The starting design is a helical minibinder of 82 residues directed against excinuclease ABC subunit A.

Target sequence, possibly a single domain of the protein: MIASYKDEDTERFAMGVRVRRFVPFERVALRKIRQLQVCASLDDLRVPPGNRLEALKGDRAGQYSISVNERYRVCFEWRQEMAWNVEIVDYHK

Starting binder sequence: MSREEIRKIIKEILELIKKAKKKGEDSPEKKEAEKLFVKLAAELSGKLGSIVKMVKKYAKTPEDKRELLYIFFPEEDVKAFE

Co-folded model of the target and the binder:
């Protein structure tokens, strides 16, 4: 379940609005958002393993991510069995 | 929710998907099918593994199973479930 979004682009995208900067990967990103909308526990996101569920560190300590592609991730906090502050992030290293 | 109600909803979703194939991925029918299946999955399980089980139980053909799984999973992950 998703309780909140961190930015307006991610929120509008989750509502079905096309977001220009997400267009190249929008189908995969939307599927990941759907997984967050449905899941009731954090461990459910280990299915499929391609999510690469990761607990983040440093400036993002307290967040988790699942992969969209080699560059983009969906980042969120997990509490009360919900995803908070959901954000599609350019996460290249 | 009863098994008969679930079967009816999945049949409606698959009929919408069939109509959408003639119109393309952005069709209103595709969007409605996706919305209905997300709602059904949220009501029944709250688990991604249970979505796979539900699809295996209620979809009759390999093509129907793939079409439903594609709503939640990228193609590479759908192959891993088979």
């Amino acid at each position: 379940m998703i309780a909140s979004y961190k930015d307006e682009d991610t929120e509008r995208f989750a509502m079905g609005v096309r977001v220009r900067r997400f267009v190249p990967f929008e189908r995969v990103a939307l599927r990941k958002i759907r997984q967050l909308q449905v899941c009731a526990s954090l461990d459910d996101l280990r299915v499929p393993p391609g999510n690469r569920l990761e607990a983040l560190k440093g400036d993002r300590a307290g967040q988790y991510s699942i992969s969209v592609n080699e560059r983009y991730r969906v980042c969120f906090e997990w509490r009360q069995e919900m995803a908070w502050n959901v954000e599609i992030v350019d996460y290249h290293k | 929710m009863s098994r008969e109600e679930i079967r009816k909803i999945i049949k409606e979703i698959l009929e919408l998907i069939k109509k959408a194939k003639k119109k393309g991925e952005d069709s209103p029918e595709k969007k409605e099918a996706e919305k209905l299946f997300v709602k059904l999955a949220a009501e029944l399980s709250g688990k991604l593994g249970s979505i796979v089980k539900m699809v295996k139980k209620y979809a009759k053909t390999p093509e129907d199973k793939r079409e439903l799984l594609y709503i939640f999973f990228p193609e590479e992950d759908v192959k891993a479930f088979e």

All structures and outcomes described here are computed predictions, untested by experiment.

The binder lies along an arginine-rich helix of the target and the segment that follows it. Binder Glu25, Asp26 and Glu34 form salt bridges with target arginines, while binder Val38, Ala41 and Phe72 cover target Arg34 and Val38. Binder Gly46 makes a backbone hydrogen bond with target Ala40, and binder Leu48 rests against target Gln35 and Leu45.

## Asp77 to Ser

Changing binder Asp77 to Ser is disfavored by the calculation. The aspartate, in helix 5, lies against target Pro48, which the shorter serine hardly reaches. The lost packing may explain the decline.

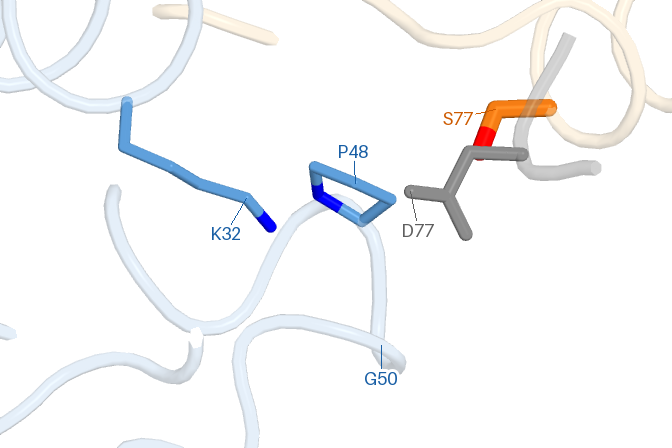
Asp77 (gray) to Ser (orange), with target Lys32, Pro48 and Gly50 in blue. Here and below, any dashes link polar atoms that lie close in one sampled model; a bond that most other predictions lack is treated as absent in the text.

## Tyr70 to Phe

Substitution of Tyr70 to Phe leaves predicted affinity about the same, and the parent is retained. Both residues bond to target Arg31 through their backbone, so the hydroxyl appears dispensable.

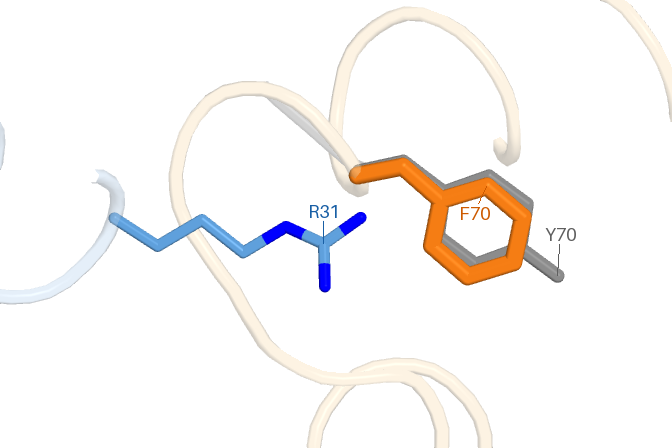
Tyr70 to Phe, beside target Arg31.

## Glu34 to Lys and Leu48 to Ala

With Glu34 to Lys and Leu48 to Ala together, predicted affinity decreases sharply. The variant cannot be placed reliably on the target. Lysine puts a positive charge where glutamate pairs with target Arg34, and alanine removes bulk that meets target Gln35 and Leu45; either could be responsible.

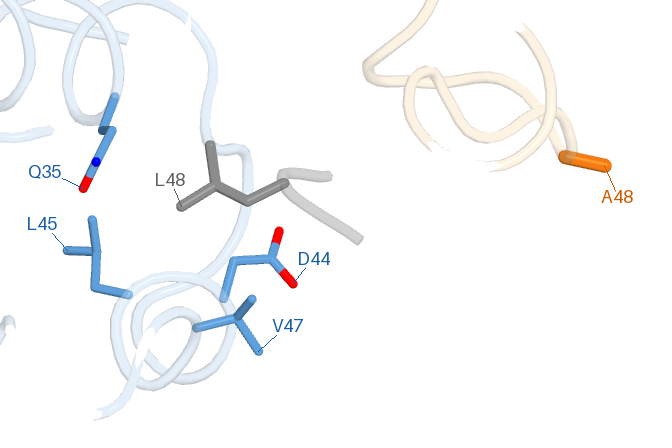
Leu48 to Ala, overlaid on the parent's pose, with target Gln35, Asp44, Leu45 and Val47.

## Gly46 to Leu

The Gly46 to Leu variant underperforms in silico. The binder loop loses its backbone hydrogen bond with target Ala40, and the leucine only grazes target Val38. Glycine probably allows a close approach that a bulky side chain prevents.

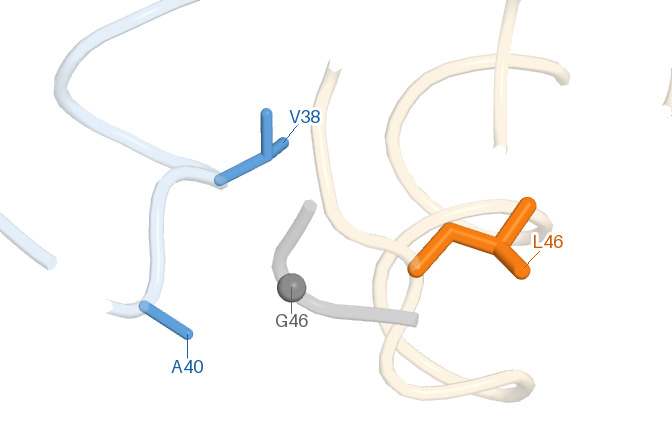
Gly46 to Leu, near target Val38 and Ala40.

## Pro74 to Asp

Changing Pro74 to Asp is expected to enhance affinity, and this variant becomes the parent. The loop proline only skims the target helix, whereas aspartate contacts target Val28 and forms a salt bridge with target Arg31. An acid plausibly complements this basic surface.

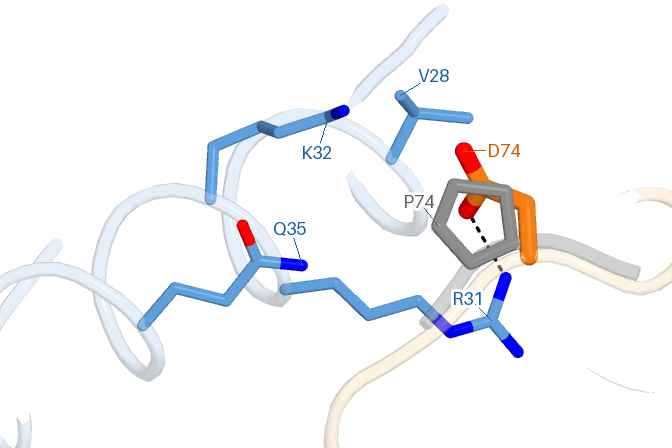
Pro74 to Asp, with target Val28, Arg31, Lys32 and Gln35.

## Leu48 to Phe

The calculation is indifferent to Leu48 to Phe, so leucine stays. The ring, in helix 3, keeps leucine's partners and adds target Cys39, Asp44 and Pro48. Salt bridges also form elsewhere, but the one between binder Glu34 and target Arg34 disappears, and gains and losses may cancel.

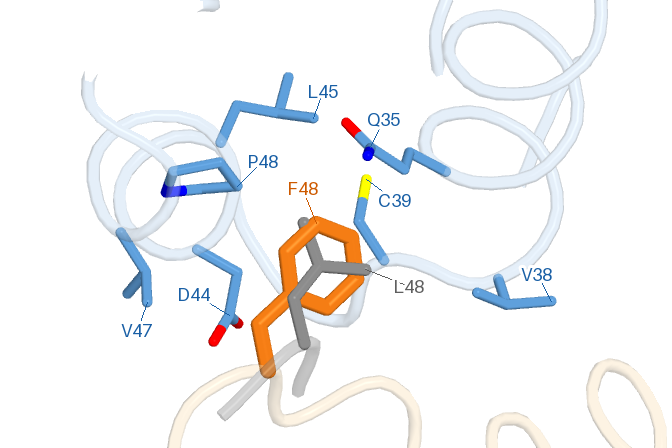
Leu48 to Phe, among target Gln35, Cys39, Asp44, Leu45, Val47 and Pro48.

## Leu44 to Ala and Phe72 to Leu

Predicted affinity increases when Leu44 to Ala accompanies Phe72 to Leu, and both are carried forward. Binder position 44 has no stable target contact in either form. Leu72 retains phenylalanine's packing against target Arg34 and Val38 and its backbone bond to target Gln35, though it no longer packs there. The contacts do not explain the gain, and neither substitution can be credited alone.

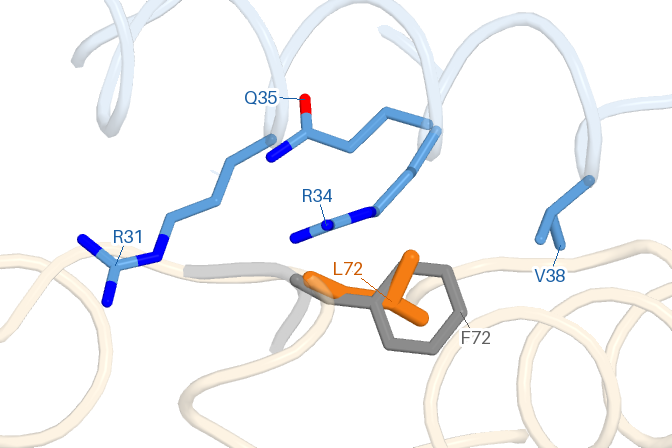
Phe72 to Leu, facing target Arg31, Arg34, Gln35 and Val38.

## Ala80 to Ile

Ala80 to Ile is neutral in silico and is not kept. Neither side chain engages the target consistently, so the added bulk seems to go unused.

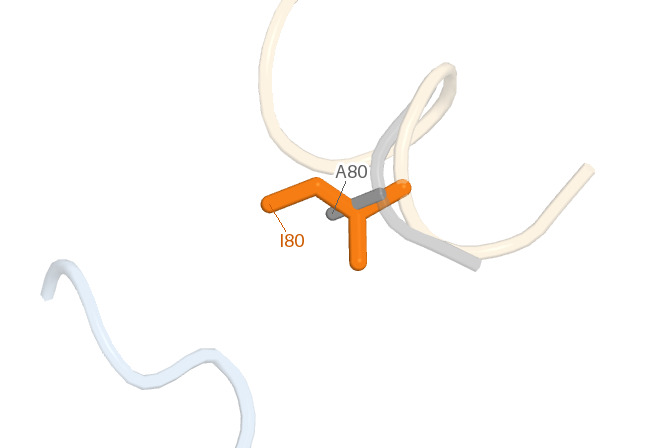
Ala80 to Ile, with no target residue near enough to show.

## Val38 to Ala and Phe73 to His

The binder substitutions Val38 to Ala and Phe73 to His are together strongly disfavored by the calculation, and no dependable binding mode emerges. In the parent, the valine meets target Arg34 and Gln37, and the phenylalanine meets target Gln35 and Pro48. Shrinking one and making the other more polar probably erodes this packing, in unknown proportions.

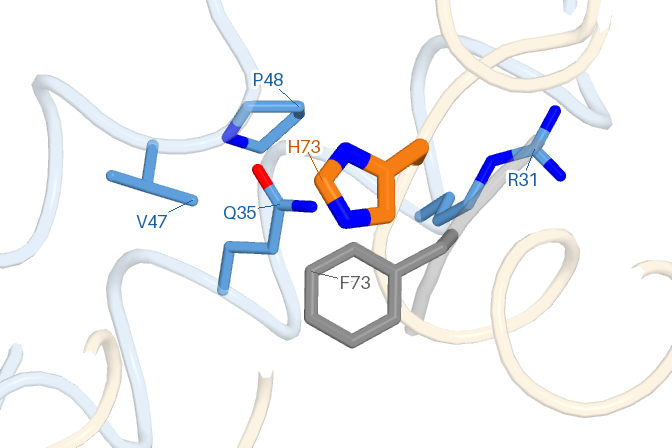
Phe73 to His, with target Arg31, Gln35, Val47 and Pro48.

## Ala42 to Leu

Predicted affinity holds steady with Ala42 to Leu, and the parent stands. Leucine reaches target Val38, which alanine only brushes, but binder Leu48 and Leu72 lose contact with that same residue, suggesting that packing is merely redistributed.

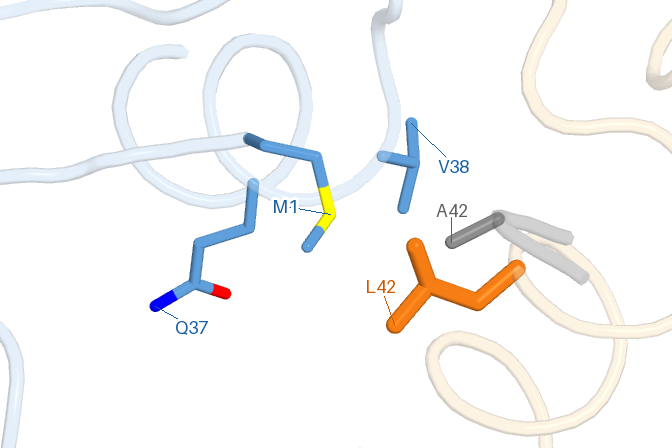
Ala42 to Leu, near target Met1, Gln37 and Val38.

## Ala41 to Leu and Gly46 to Leu

Combining Ala41 to Leu with Gly46 to Leu is expected to reduce affinity. Binder residue 41 still touches target Val38, but the backbone bond to target Ala40 is again lost, as is the salt bridge from binder Glu25 to target Arg27. Replacing the glycine, unfavorable by itself earlier, could account for the result.

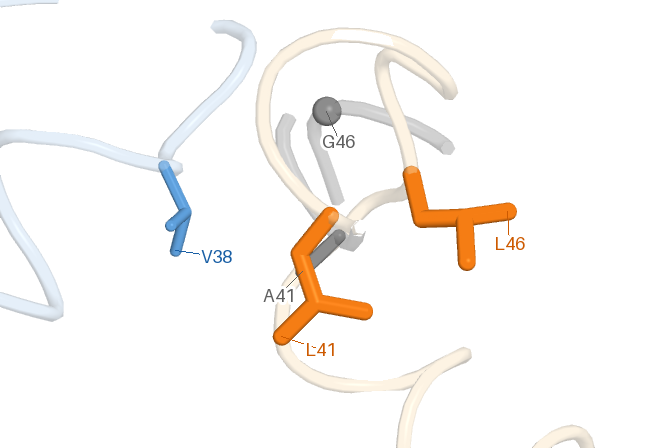
Ala41 to Leu and Gly46 to Leu, with target Val38.

## Leu72 to Asn

Leu72 to Asn underperforms severely in silico, leaving the binder's placement uncertain. Leucine lies against target Arg34 and Val38, as phenylalanine does in the starting design. Asparagine is similar in size to leucine but polar, so the site appears to need a hydrophobic residue.

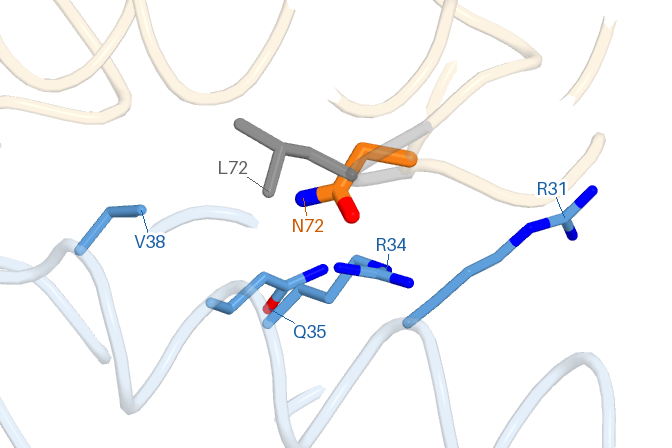
Leu72 to Asn, with target Arg31, Arg34, Gln35 and Val38.

## Leu48 to Ser and Asp74 to Glu

Pairing Leu48 to Ser with Asp74 to Glu greatly decreases predicted affinity. Serine gives up leucine's contacts with target Gln35, Val38, Asp44, Leu45 and Val47, and binder Gly46 loses its backbone bond. Glutamate preserves the salt bridge to target Arg31, making serine the likelier cause, although its effect is not isolated.

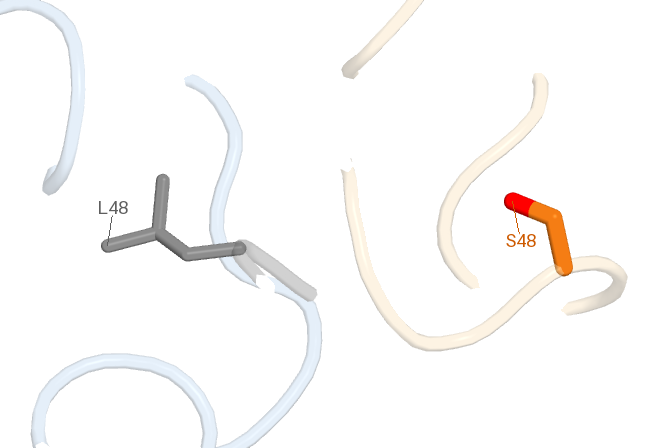
Leu48 to Ser, with the parent overlaid on the new pose and no target residue close enough to draw.

## Leu48 to Phe on a later parent

Made in the parent carrying Ala44 and Leu72, Leu48 to Phe is favored by the calculation and is adopted. The ring extends its packing to target Cys39, Asp44 and Pro48, while binder Asp74 and Glu76 gain salt bridges to target Lys32 and Arg52, respectively. This time binder Glu34 keeps its bridge to target Arg34, which may be why a previously neutral substitution now helps.

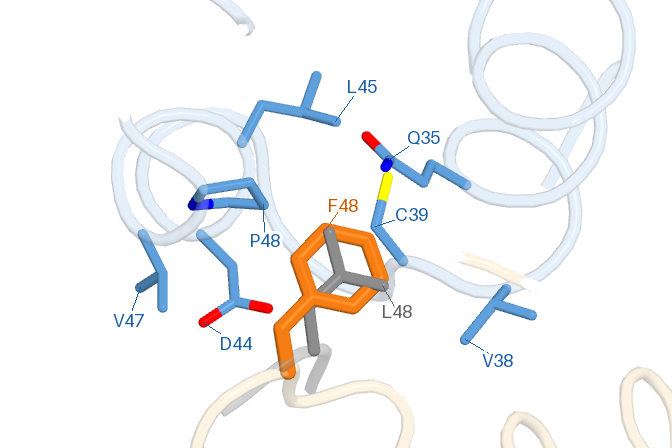
Leu48 to Phe, among target Gln35, Val38, Cys39, Asp44, Leu45, Val47 and Pro48.

## Ala41 to Leu

On its own, Ala41 to Leu is expected to reduce affinity substantially. Both side chains touch target Val38, but with leucine, binder Glu34 and Val38 stop packing against target Arg34, and binder Asp26 loses its salt bridge to target Arg18. The larger residue may wedge helix 2 away from the target.

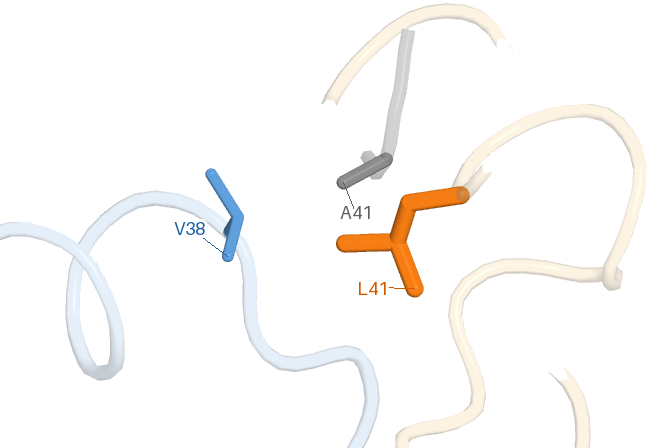
Ala41 to Leu, beside target Val38.

## Phe48 to Tyr and Asp74 to Glu

The variant bearing Phe48 to Tyr and Asp74 to Glu underperforms in silico. The binder shifts, tyrosine holds none of phenylalanine's contacts, and the backbone bond to target Ala40 breaks. Glutamate pairs with target Arg31 but not Lys32. The cost of burying a hydroxyl may drive the shift, though the two substitutions cannot be separated.

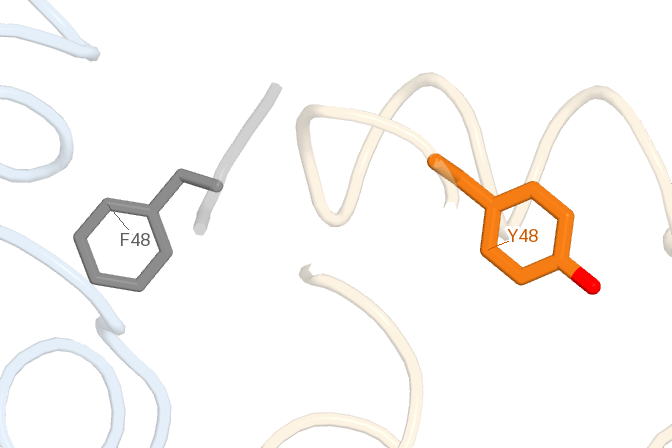
Phe48 to Tyr, with the parent overlaid on the new pose and no target residue within drawing range.

## The final design

The best design carries Leu44 to Ala, Leu48 to Phe, Phe72 to Leu and Pro74 to Asp. It far outperforms the starting design in silico, and its interface is modelled with confidence.

Final binder sequence: MSREEIRKIIKEILELIKKAKKKGEDSPEKKEAEKLFVKLAAEASGKFGSIVKMVKKYAKTPEDKRELLYILFDEEDVKAFE

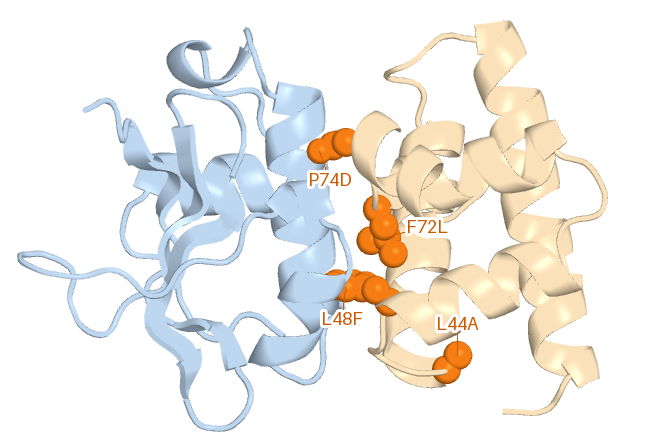
The final complex, with the target in pale blue, the binder in pale orange and the substituted side chains as orange spheres.

Against this target, the predictions favor a hydrophobic center flanked by acids. Binder position 48 is best served by a large nonpolar side chain, phenylalanine in the final context, and position 72 by a hydrophobic one such as leucine. Binder Val38 and Phe73 appear to support this center, though they are tested only together. Around it, binder Glu25, Asp26, Glu34, Asp74 and Glu76 pair with the target's basic residues, with the most direct evidence for Asp74.

Where the chains approach closely, the calculation prefers small binder residues: alanine at 41 and glycine at 46. It disfavors leucine at either site, asparagine at 72 and serine at 77, as well as every tested combination that makes position 48 smaller or more polar.